The target was a bacterial cupin domain protein, with this sequence: MVGREKRPLGDIFELSNFGVNLTRLIPGACSALRHAHSKQDEFVYILVGCPVLITDQGETLLSPGMCAGFKAGTGNGHQLVNRANEDVLYLEVGDRTAGDSATYPDDDLQAALDNDGEWQFLHKNGTPY

The starting minibinder had this sequence: RIVIANETDKDGSTVLIYLDWVPADDGEEHLSLIIEFTQNLGNGRTRVRKLYFDLKTDEIKVQ

Structure prediction before any mutation:
Amino acid sequence: MVGREKRPLGDIFELSNFGVNLTRLIPGACSALRHAHSKQDEFVYILVGCPVLITDQGETLLSPGMCAGFKAGTGNGHQLVNRANEDVLYLEVGDRTAGDSATYPDDDLQAALDNDGEWQFLHKNGTPY
Amino acid sequence: RIVIANETDKDGSTVLIYLDWVPADDGEEHLSLIIEFTQNLGNGRTRVRKLYFDLKTDEIKVQ
């Protein structure tokens, strides 16, 4: 993602079951395309700045000290967007449950983990890019 | 201190993530993100490692 810097802090400790990432968004940047996971839960905690959380239910402005959880399997697409003039910094914790997939409500995209743990991206009709 | 997350890996090792004020070289305390990894070595033994991310300076230290 343009304007997104992701530091995989959990990898320093060789964590295998979940990731711990420190993510910075410059003004105008997004955390990801709006998406929902089938098996992997996500949790975010805002450290600096005020991102907008976008879900199927609408938009919510977050601030430092606020958090959000995204339970797998709901189909509720989520995304953080920095619409402010300052950087956003947030902590992301996400599990690494095998066999996960992702849907992208706003894009011609779906994704699935392969047997090697690598994300494979497809058109919504299942054909490769 | 403000605890953000406390997670357990398959082998019983834990990760504790929190914010706290940490003494810095400028004579002040800086708000920092701290990750404590408590590694389960087996037989009731553990090893603790810490990562400090200084929110003011963007510097990382690992102990």

Every structure and every effect of a substitution was inferred by computation, not measured.

## Mutant 1: p.Asp9Thr

Predicted binding after p.Asp9Thr was worse than that of the starting design, which remained our baseline. On the binder's first strand, Asp9 had rested against target Asn17 and hydrogen-bonded to it. Threonine lacks the carboxylate and may have suited that target loop less well, but the mutant could not be placed reliably enough to tell.

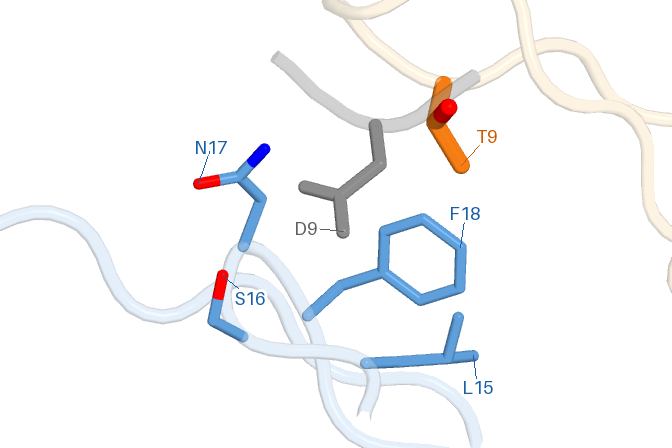
Here is p.Asp9Thr, with the old side chain in gray, the new one in orange, and target Leu15, Ser16, Asn17 and Phe18 in blue. These views use one predicted model apiece and draw its polar contacts as dashes; a bond that most other predictions lack is treated as absent in the text.

## Mutant 2: p.Leu51Val

With p.Leu51Val built in, the binder was predicted to be a looser partner than the baseline. Leu51, on its fourth strand, had leaned against Leu9 and Phe13 in a target helix. Valine is shorter and perhaps could not reach them, although no dependable complex emerged to show this. Leucine stayed.

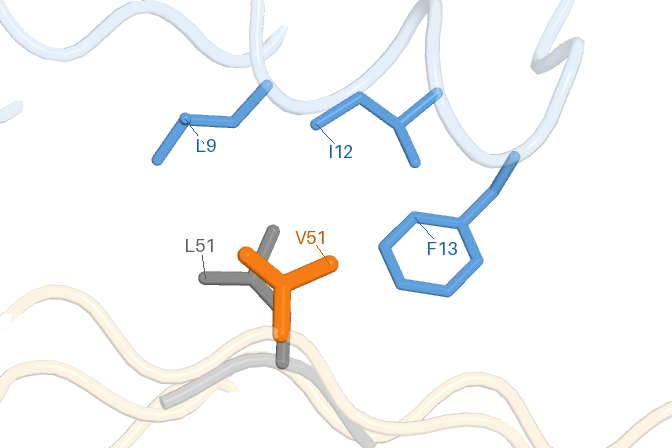
This is p.Leu51Val beside target Leu9, Ile12 and Phe13.

## Mutant 3: p.Ile35Tyr

The substitution p.Ile35Tyr was a predicted loss for binding and was dropped. From the binder's third strand, Ile35 had met the same hydrophobic pair, target Leu9 and Phe13. The mutant's placement was uncertain, so we can only infer that a large ring with a polar tip fitted poorly there.

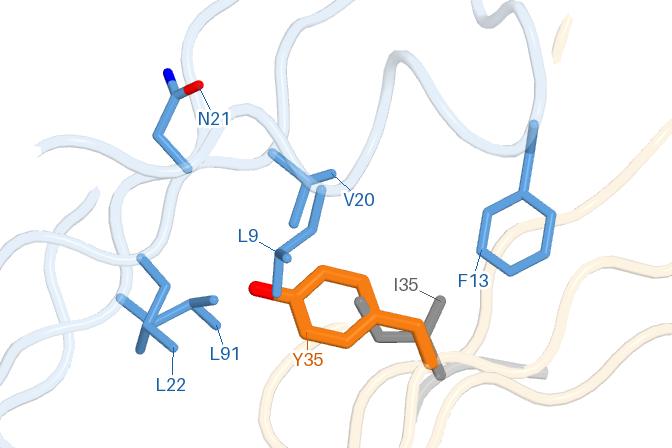
The p.Ile35Tyr mutant is laid onto the baseline's pose, near target Leu9, Phe13, Val20 and Leu22.

## Mutant 4: p.Ile60Met

With p.Ile60Met in place, the modelled binder plausibly held the target about as well as the baseline did. Ile60, on the binder's fifth strand, had only grazed target Arg7 and Leu9. Methionine brushed those two and Ile12 as well, but such glancing contacts probably counted for little. The baseline stood.

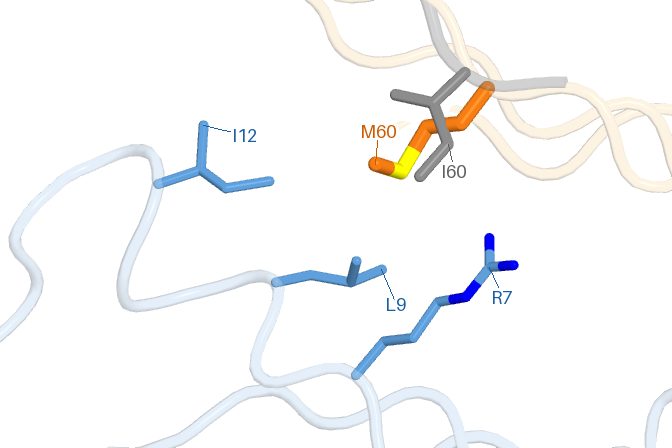
Here p.Ile60Met appears with target Arg7, Leu9 and Ile12.

## Mutant 5: p.Glu7Leu

Compared with the baseline, p.Glu7Leu produced far tighter predicted binding. Glu7, on the binder's first strand, had lain against target Phe18. Leucine kept that contact and reached target Val93, while elsewhere binder Leu55 met target Leu47.

Why might this help? Phe18 and Val93 are both nonpolar, and a carboxylate is costly to pull out of water when it has no polar partner. Leucine probably covered the patch without that cost. This mutant became the baseline.

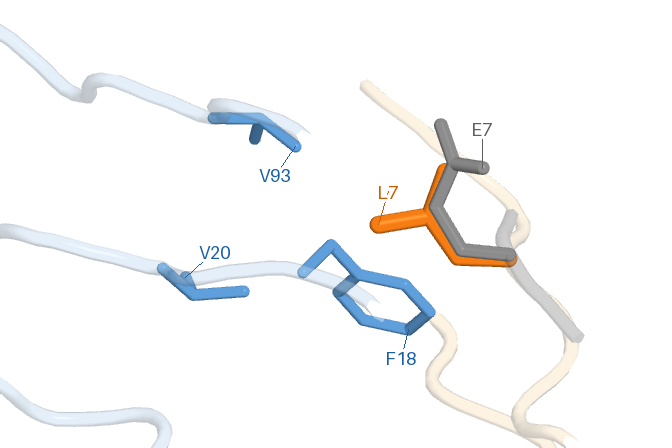
We see p.Glu7Leu with target Phe18, Val20 and Val93.

## Mutant 6: p.Phe53Tyr

The modelled complex suggested that p.Phe53Tyr tightened binding relative to the new baseline. On the binder's fourth strand, Phe53 had sat against target Leu22 and Leu89. Tyrosine preserved both contacts and added a hydrogen bond to target Arg24, so its hydroxyl seemed to suit the polar edge of a hydrophobic patch.

Other changes may have contributed: binder Ile4 reached target Leu91, and binder Asp58 gained a salt bridge and a backbone hydrogen bond with target Arg7. The binder carried Tyr53 forward alongside Leu7.

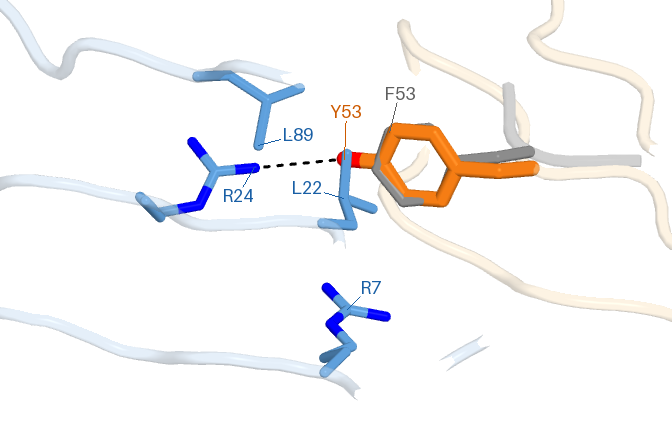
This view shows p.Phe53Tyr among target Arg7, Leu22, Arg24 and Leu89.

## Mutant 7: p.Leu7Val

Computed binding after p.Leu7Val was on par with that of the baseline, so Leu7 stayed. The shorter valine held on to target Phe18 but not Val93. Binder Asp9 traded its hydrogen bonds to the backbone of target Ser16 and Asn17 for contact with Phe18. Binder Ile4 left target Leu91, while binder Leu51 gained target Ile12. A smaller nonpolar side chain apparently sufficed here.

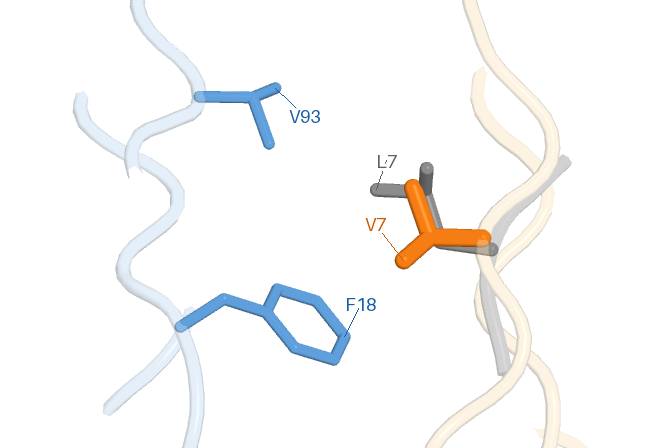
Here is p.Leu7Val next to target Phe18 and Val93.

## Mutant 8: p.Ile35Arg

Once p.Ile35Arg was introduced, the target was expected to find the binder a far looser partner, and the baseline was kept. No trustworthy arrangement of the two proteins emerged. Since binder Ile35 had nestled against target Leu9 and Phe13, the likely trouble was a long, charged side chain in oily surroundings.

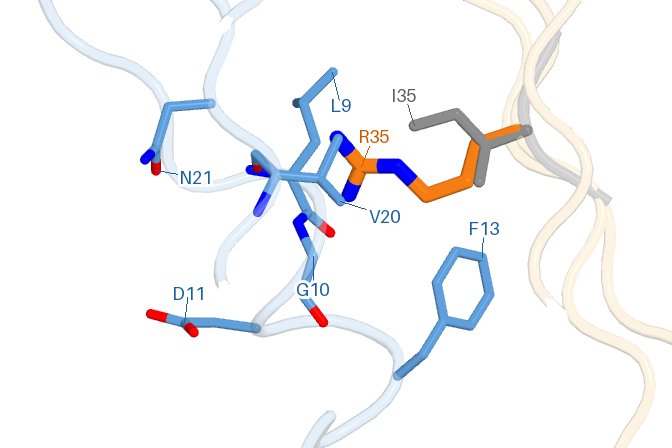
The p.Ile35Arg mutant is superimposed on the baseline's pose, with target Leu9, Asp11, Phe13 and Val20.

## Mutant 9: p.Asp9Glu

The substitution p.Asp9Glu was a large loss for predicted binding. In the baseline, binder Asp9 touched target Leu15 and Ser16 and hydrogen-bonded to the backbone of Ser16 and Asn17. Glutamate retained all of this, adding contact with target Phe18 and another hydrogen bond to Ser16.

Farther away, binder Leu19, Trp21 and Phe37 gained contacts, but binder Ile4 lost target Phe43 and Leu91, and binder Val15 lost target Leu15. The extra methylene may have nudged the binder out of position, though the contacts did not explain so large a drop. Aspartate stayed.

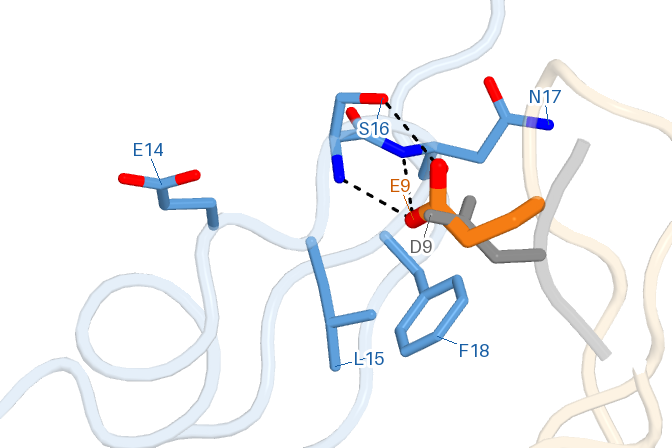
We see p.Asp9Glu along target residues Glu14 through Phe18.

## Mutant 10: p.Ile17Met

Carrying p.Ile17Met, the binder plausibly bound much as the baseline did, according to the prediction. Ile17, on its second strand, had touched target Val20 and Leu91, and methionine kept only Leu91. Binder Asp9 lost its hydrogen bonds to the target backbone but met Phe18, binder Leu33 reached target Leu91, and binder Arg49 hydrogen-bonded to the backbone of target Ile12. These shifts may have cancelled out, and Ile17 was retained.

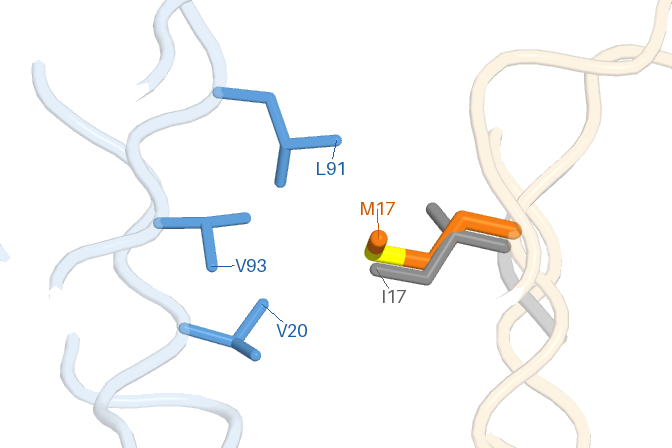
This is p.Ile17Met with target Val20, Leu91 and Val93.

## Mutant 11: p.Leu19Ile

Set against the baseline, p.Leu19Ile gave far looser computed binding and was discarded. Leu19, on the binder's second strand, had spanned target Tyr45 and Leu47, whereas isoleucine touched only Tyr45. Binder Leu7, Ile17 and Ile35 also lost target Val93, Leu91 and Leu9, respectively, although binder Ile2, Trp21 and Phe37 made new contacts.

Notice that these two side chains are the same size. Moving the branch closer to the backbone may have been enough to unsettle packing across the sheet.

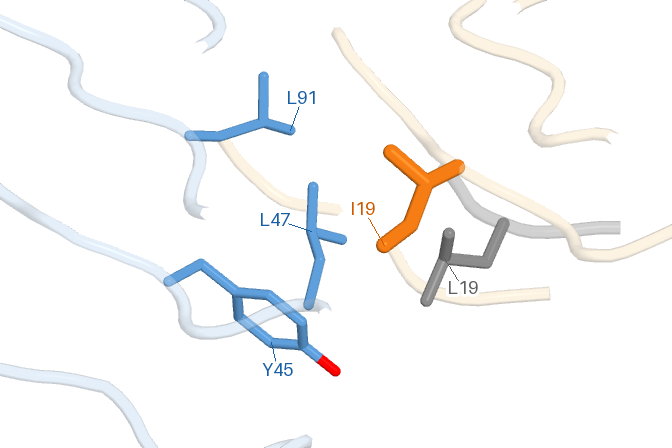
Here p.Leu19Ile appears beside target Tyr45, Leu47 and Leu91.

## Mutant 12: p.Lys10His

The modelled complex indicated that p.Lys10His left binding about where the baseline had it. Lys10, in a binder loop, had rested on target Ser16 and Asn17. Histidine hydrogen-bonded to both and still lay against Asn17. Those bonds may simply have replaced bonds to water, and the substitution was not carried forward.

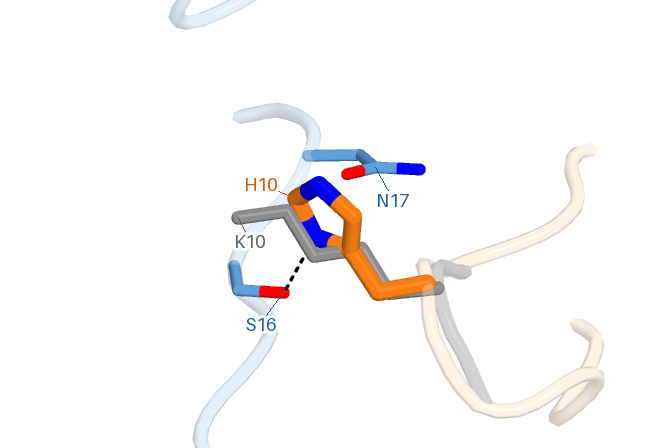
This view shows p.Lys10His with target Ser16 and Asn17.

## Mutant 13: p.Ile35Leu

Predicted binding after p.Ile35Leu was better than that of the baseline. Leucine kept isoleucine's contacts with target Leu9 and Phe13 and extended to Val20. Binder Leu51 also picked up target Ile12, while binder Lys10 slipped off target Asn17.

Recall that tyrosine and arginine had both fared poorly here. The site seemed to prefer a moderately sized aliphatic group, with leucine's more distant branch filling it better. Leu35 joined the baseline.

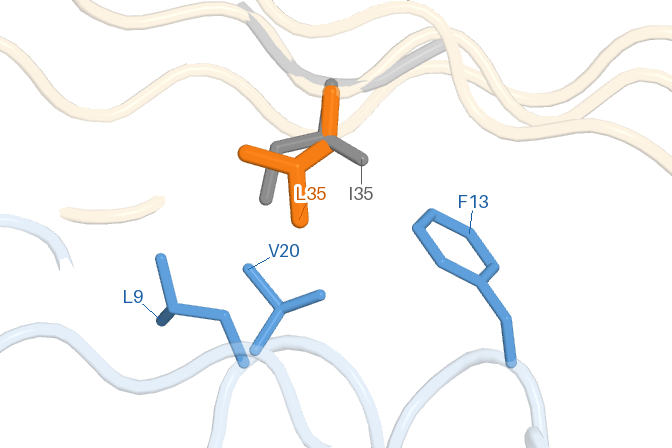
We see p.Ile35Leu among target Leu9, Phe13 and Val20.

## Mutant 14: p.Leu7Trp

With p.Leu7Trp built in, the binder became a far looser predicted partner than the baseline. Tryptophan touched target Phe18 and Val93, just as leucine had. However, binder Thr8 lost its backbone hydrogen bond to target Asn17, and binder Asp9 lost both its contact with target Leu15 and its bond to the Ser16 backbone.

The bulky ring may have pushed this stretch away from the target loop. Asp9 had shed hydrogen bonds harmlessly before, so that loss alone was an unlikely cause. Leucine stayed.

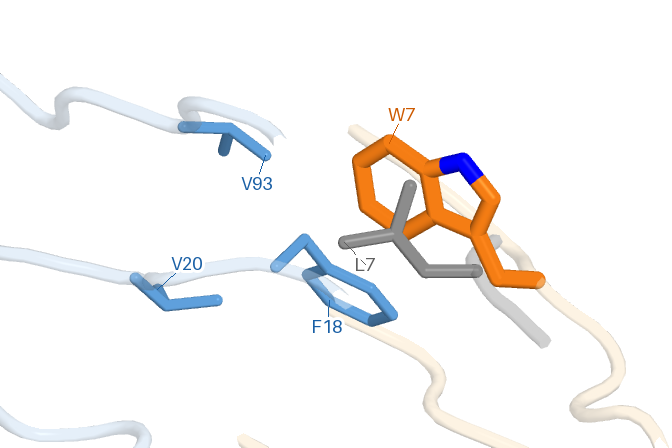
Here is p.Leu7Trp beside target Phe18, Val20 and Val93.

## Mutant 15: p.Leu51Met

The substitution p.Leu51Met was predicted to be neutral for binding, and the baseline held. Like leucine, methionine lay against target Leu9, Ile12 and Phe13. Taken with the earlier valine result, this suggested that the position needed a hydrophobic side chain long enough to reach the target helix, with some freedom in shape.

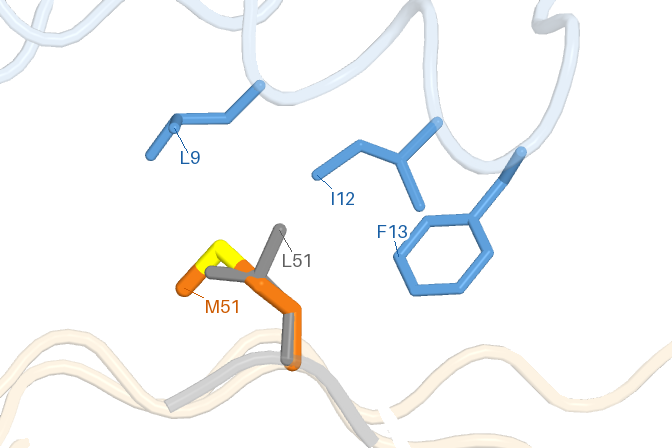
This is p.Leu51Met with target Leu9, Ile12 and Phe13.

## Mutant 16: p.Leu33Met

With p.Leu33Met in place, the modelled binder plausibly bound far worse than the baseline. Both side chains touched target Leu47 from the binder's third strand, but the surroundings changed. Binder Leu19 lost target Leu47, binder Leu35 lost target Val20, and binder Leu51 lost target Ile12. The longer methionine may have kept these other leucines from seating properly, and it was not retained.

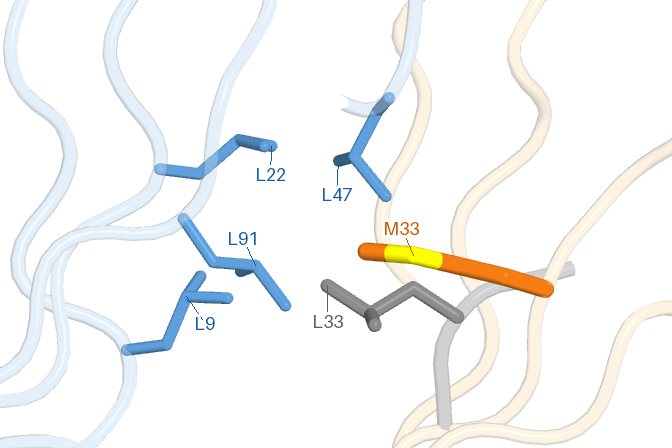
Here p.Leu33Met appears among target Leu9, Leu22, Leu47 and Leu91.

## Mutant 17: p.Phe37Tyr

Compared with the baseline, p.Phe37Tyr produced roughly equivalent predicted binding. Either ring, projecting from the binder's third strand, rested on target Phe13 and Leu15. Unlike the hydroxyl of binder Tyr53, this one formed no hydrogen bond with the target, which may be why it brought no advantage. Phenylalanine stayed.

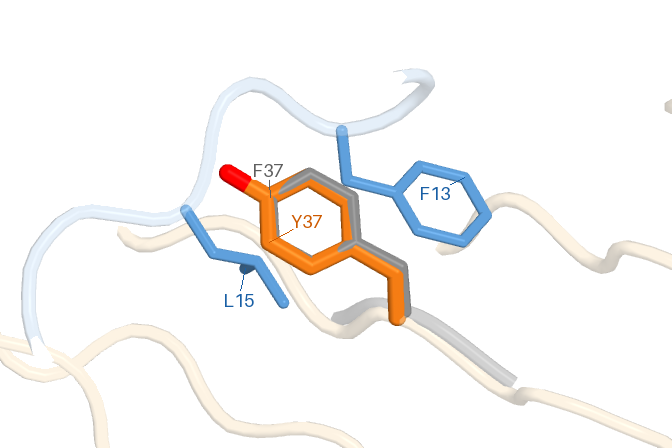
We see p.Phe37Tyr next to target Phe13 and Leu15.

## What the predictions favored

The best design overall combined p.Glu7Leu, p.Ile35Leu and p.Phe53Tyr. It was predicted to bind far better than the starting design, and its interface was modelled with confidence.

Its sequence was: RIVIANLTDKDGSTVLIYLDWVPADDGEEHLSLILEFTQNLGNGRTRVRKLYYDLKTDEIKVQ

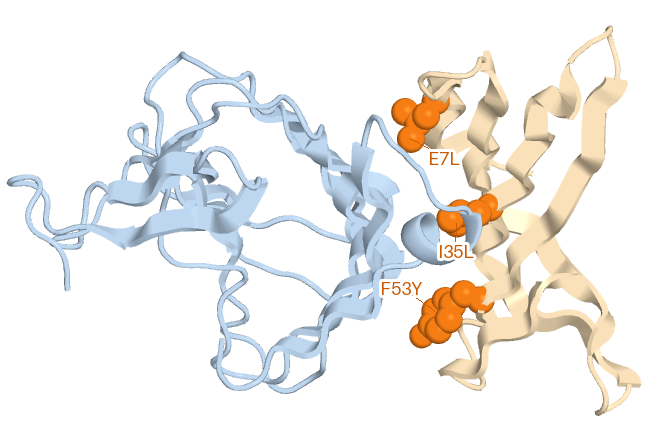
This is the whole final complex, with the target in pale blue, the binder in pale orange, and the side chains that differ from the start as orange spheres.

So what did this target want? Chiefly, the predictions favored a sheet of well-fitted hydrophobic side chains. Binder position 7 did best with leucine or valine against target Phe18, and position 35 with leucine against target Leu9, Phe13 and Val20. Binder positions 19 and 33 favored leucine at target Leu47. There was more latitude at binder positions 17 (isoleucine or methionine), 51 (leucine or methionine) and 37 (phenylalanine or tyrosine), and the substitutions at 10 and 60 mattered little.

Around that core, the predictions favored a few polar groups: binder Asp9 against the backbone of target Ser16 and Asn17, and binder Tyr53 bonding to target Arg24. Binder Asp58 formed salt bridges with target Arg7 and Arg24, though it was never varied.

Finally, the predictions argued against charged residues or large rings at binder positions 7 and 35, a shorter side chain at 51, and threonine or glutamate at 9. Even isoleucine at 19 and methionine at 33 were costly, suggesting that hydrophobic side chains there also needed the shape to fit.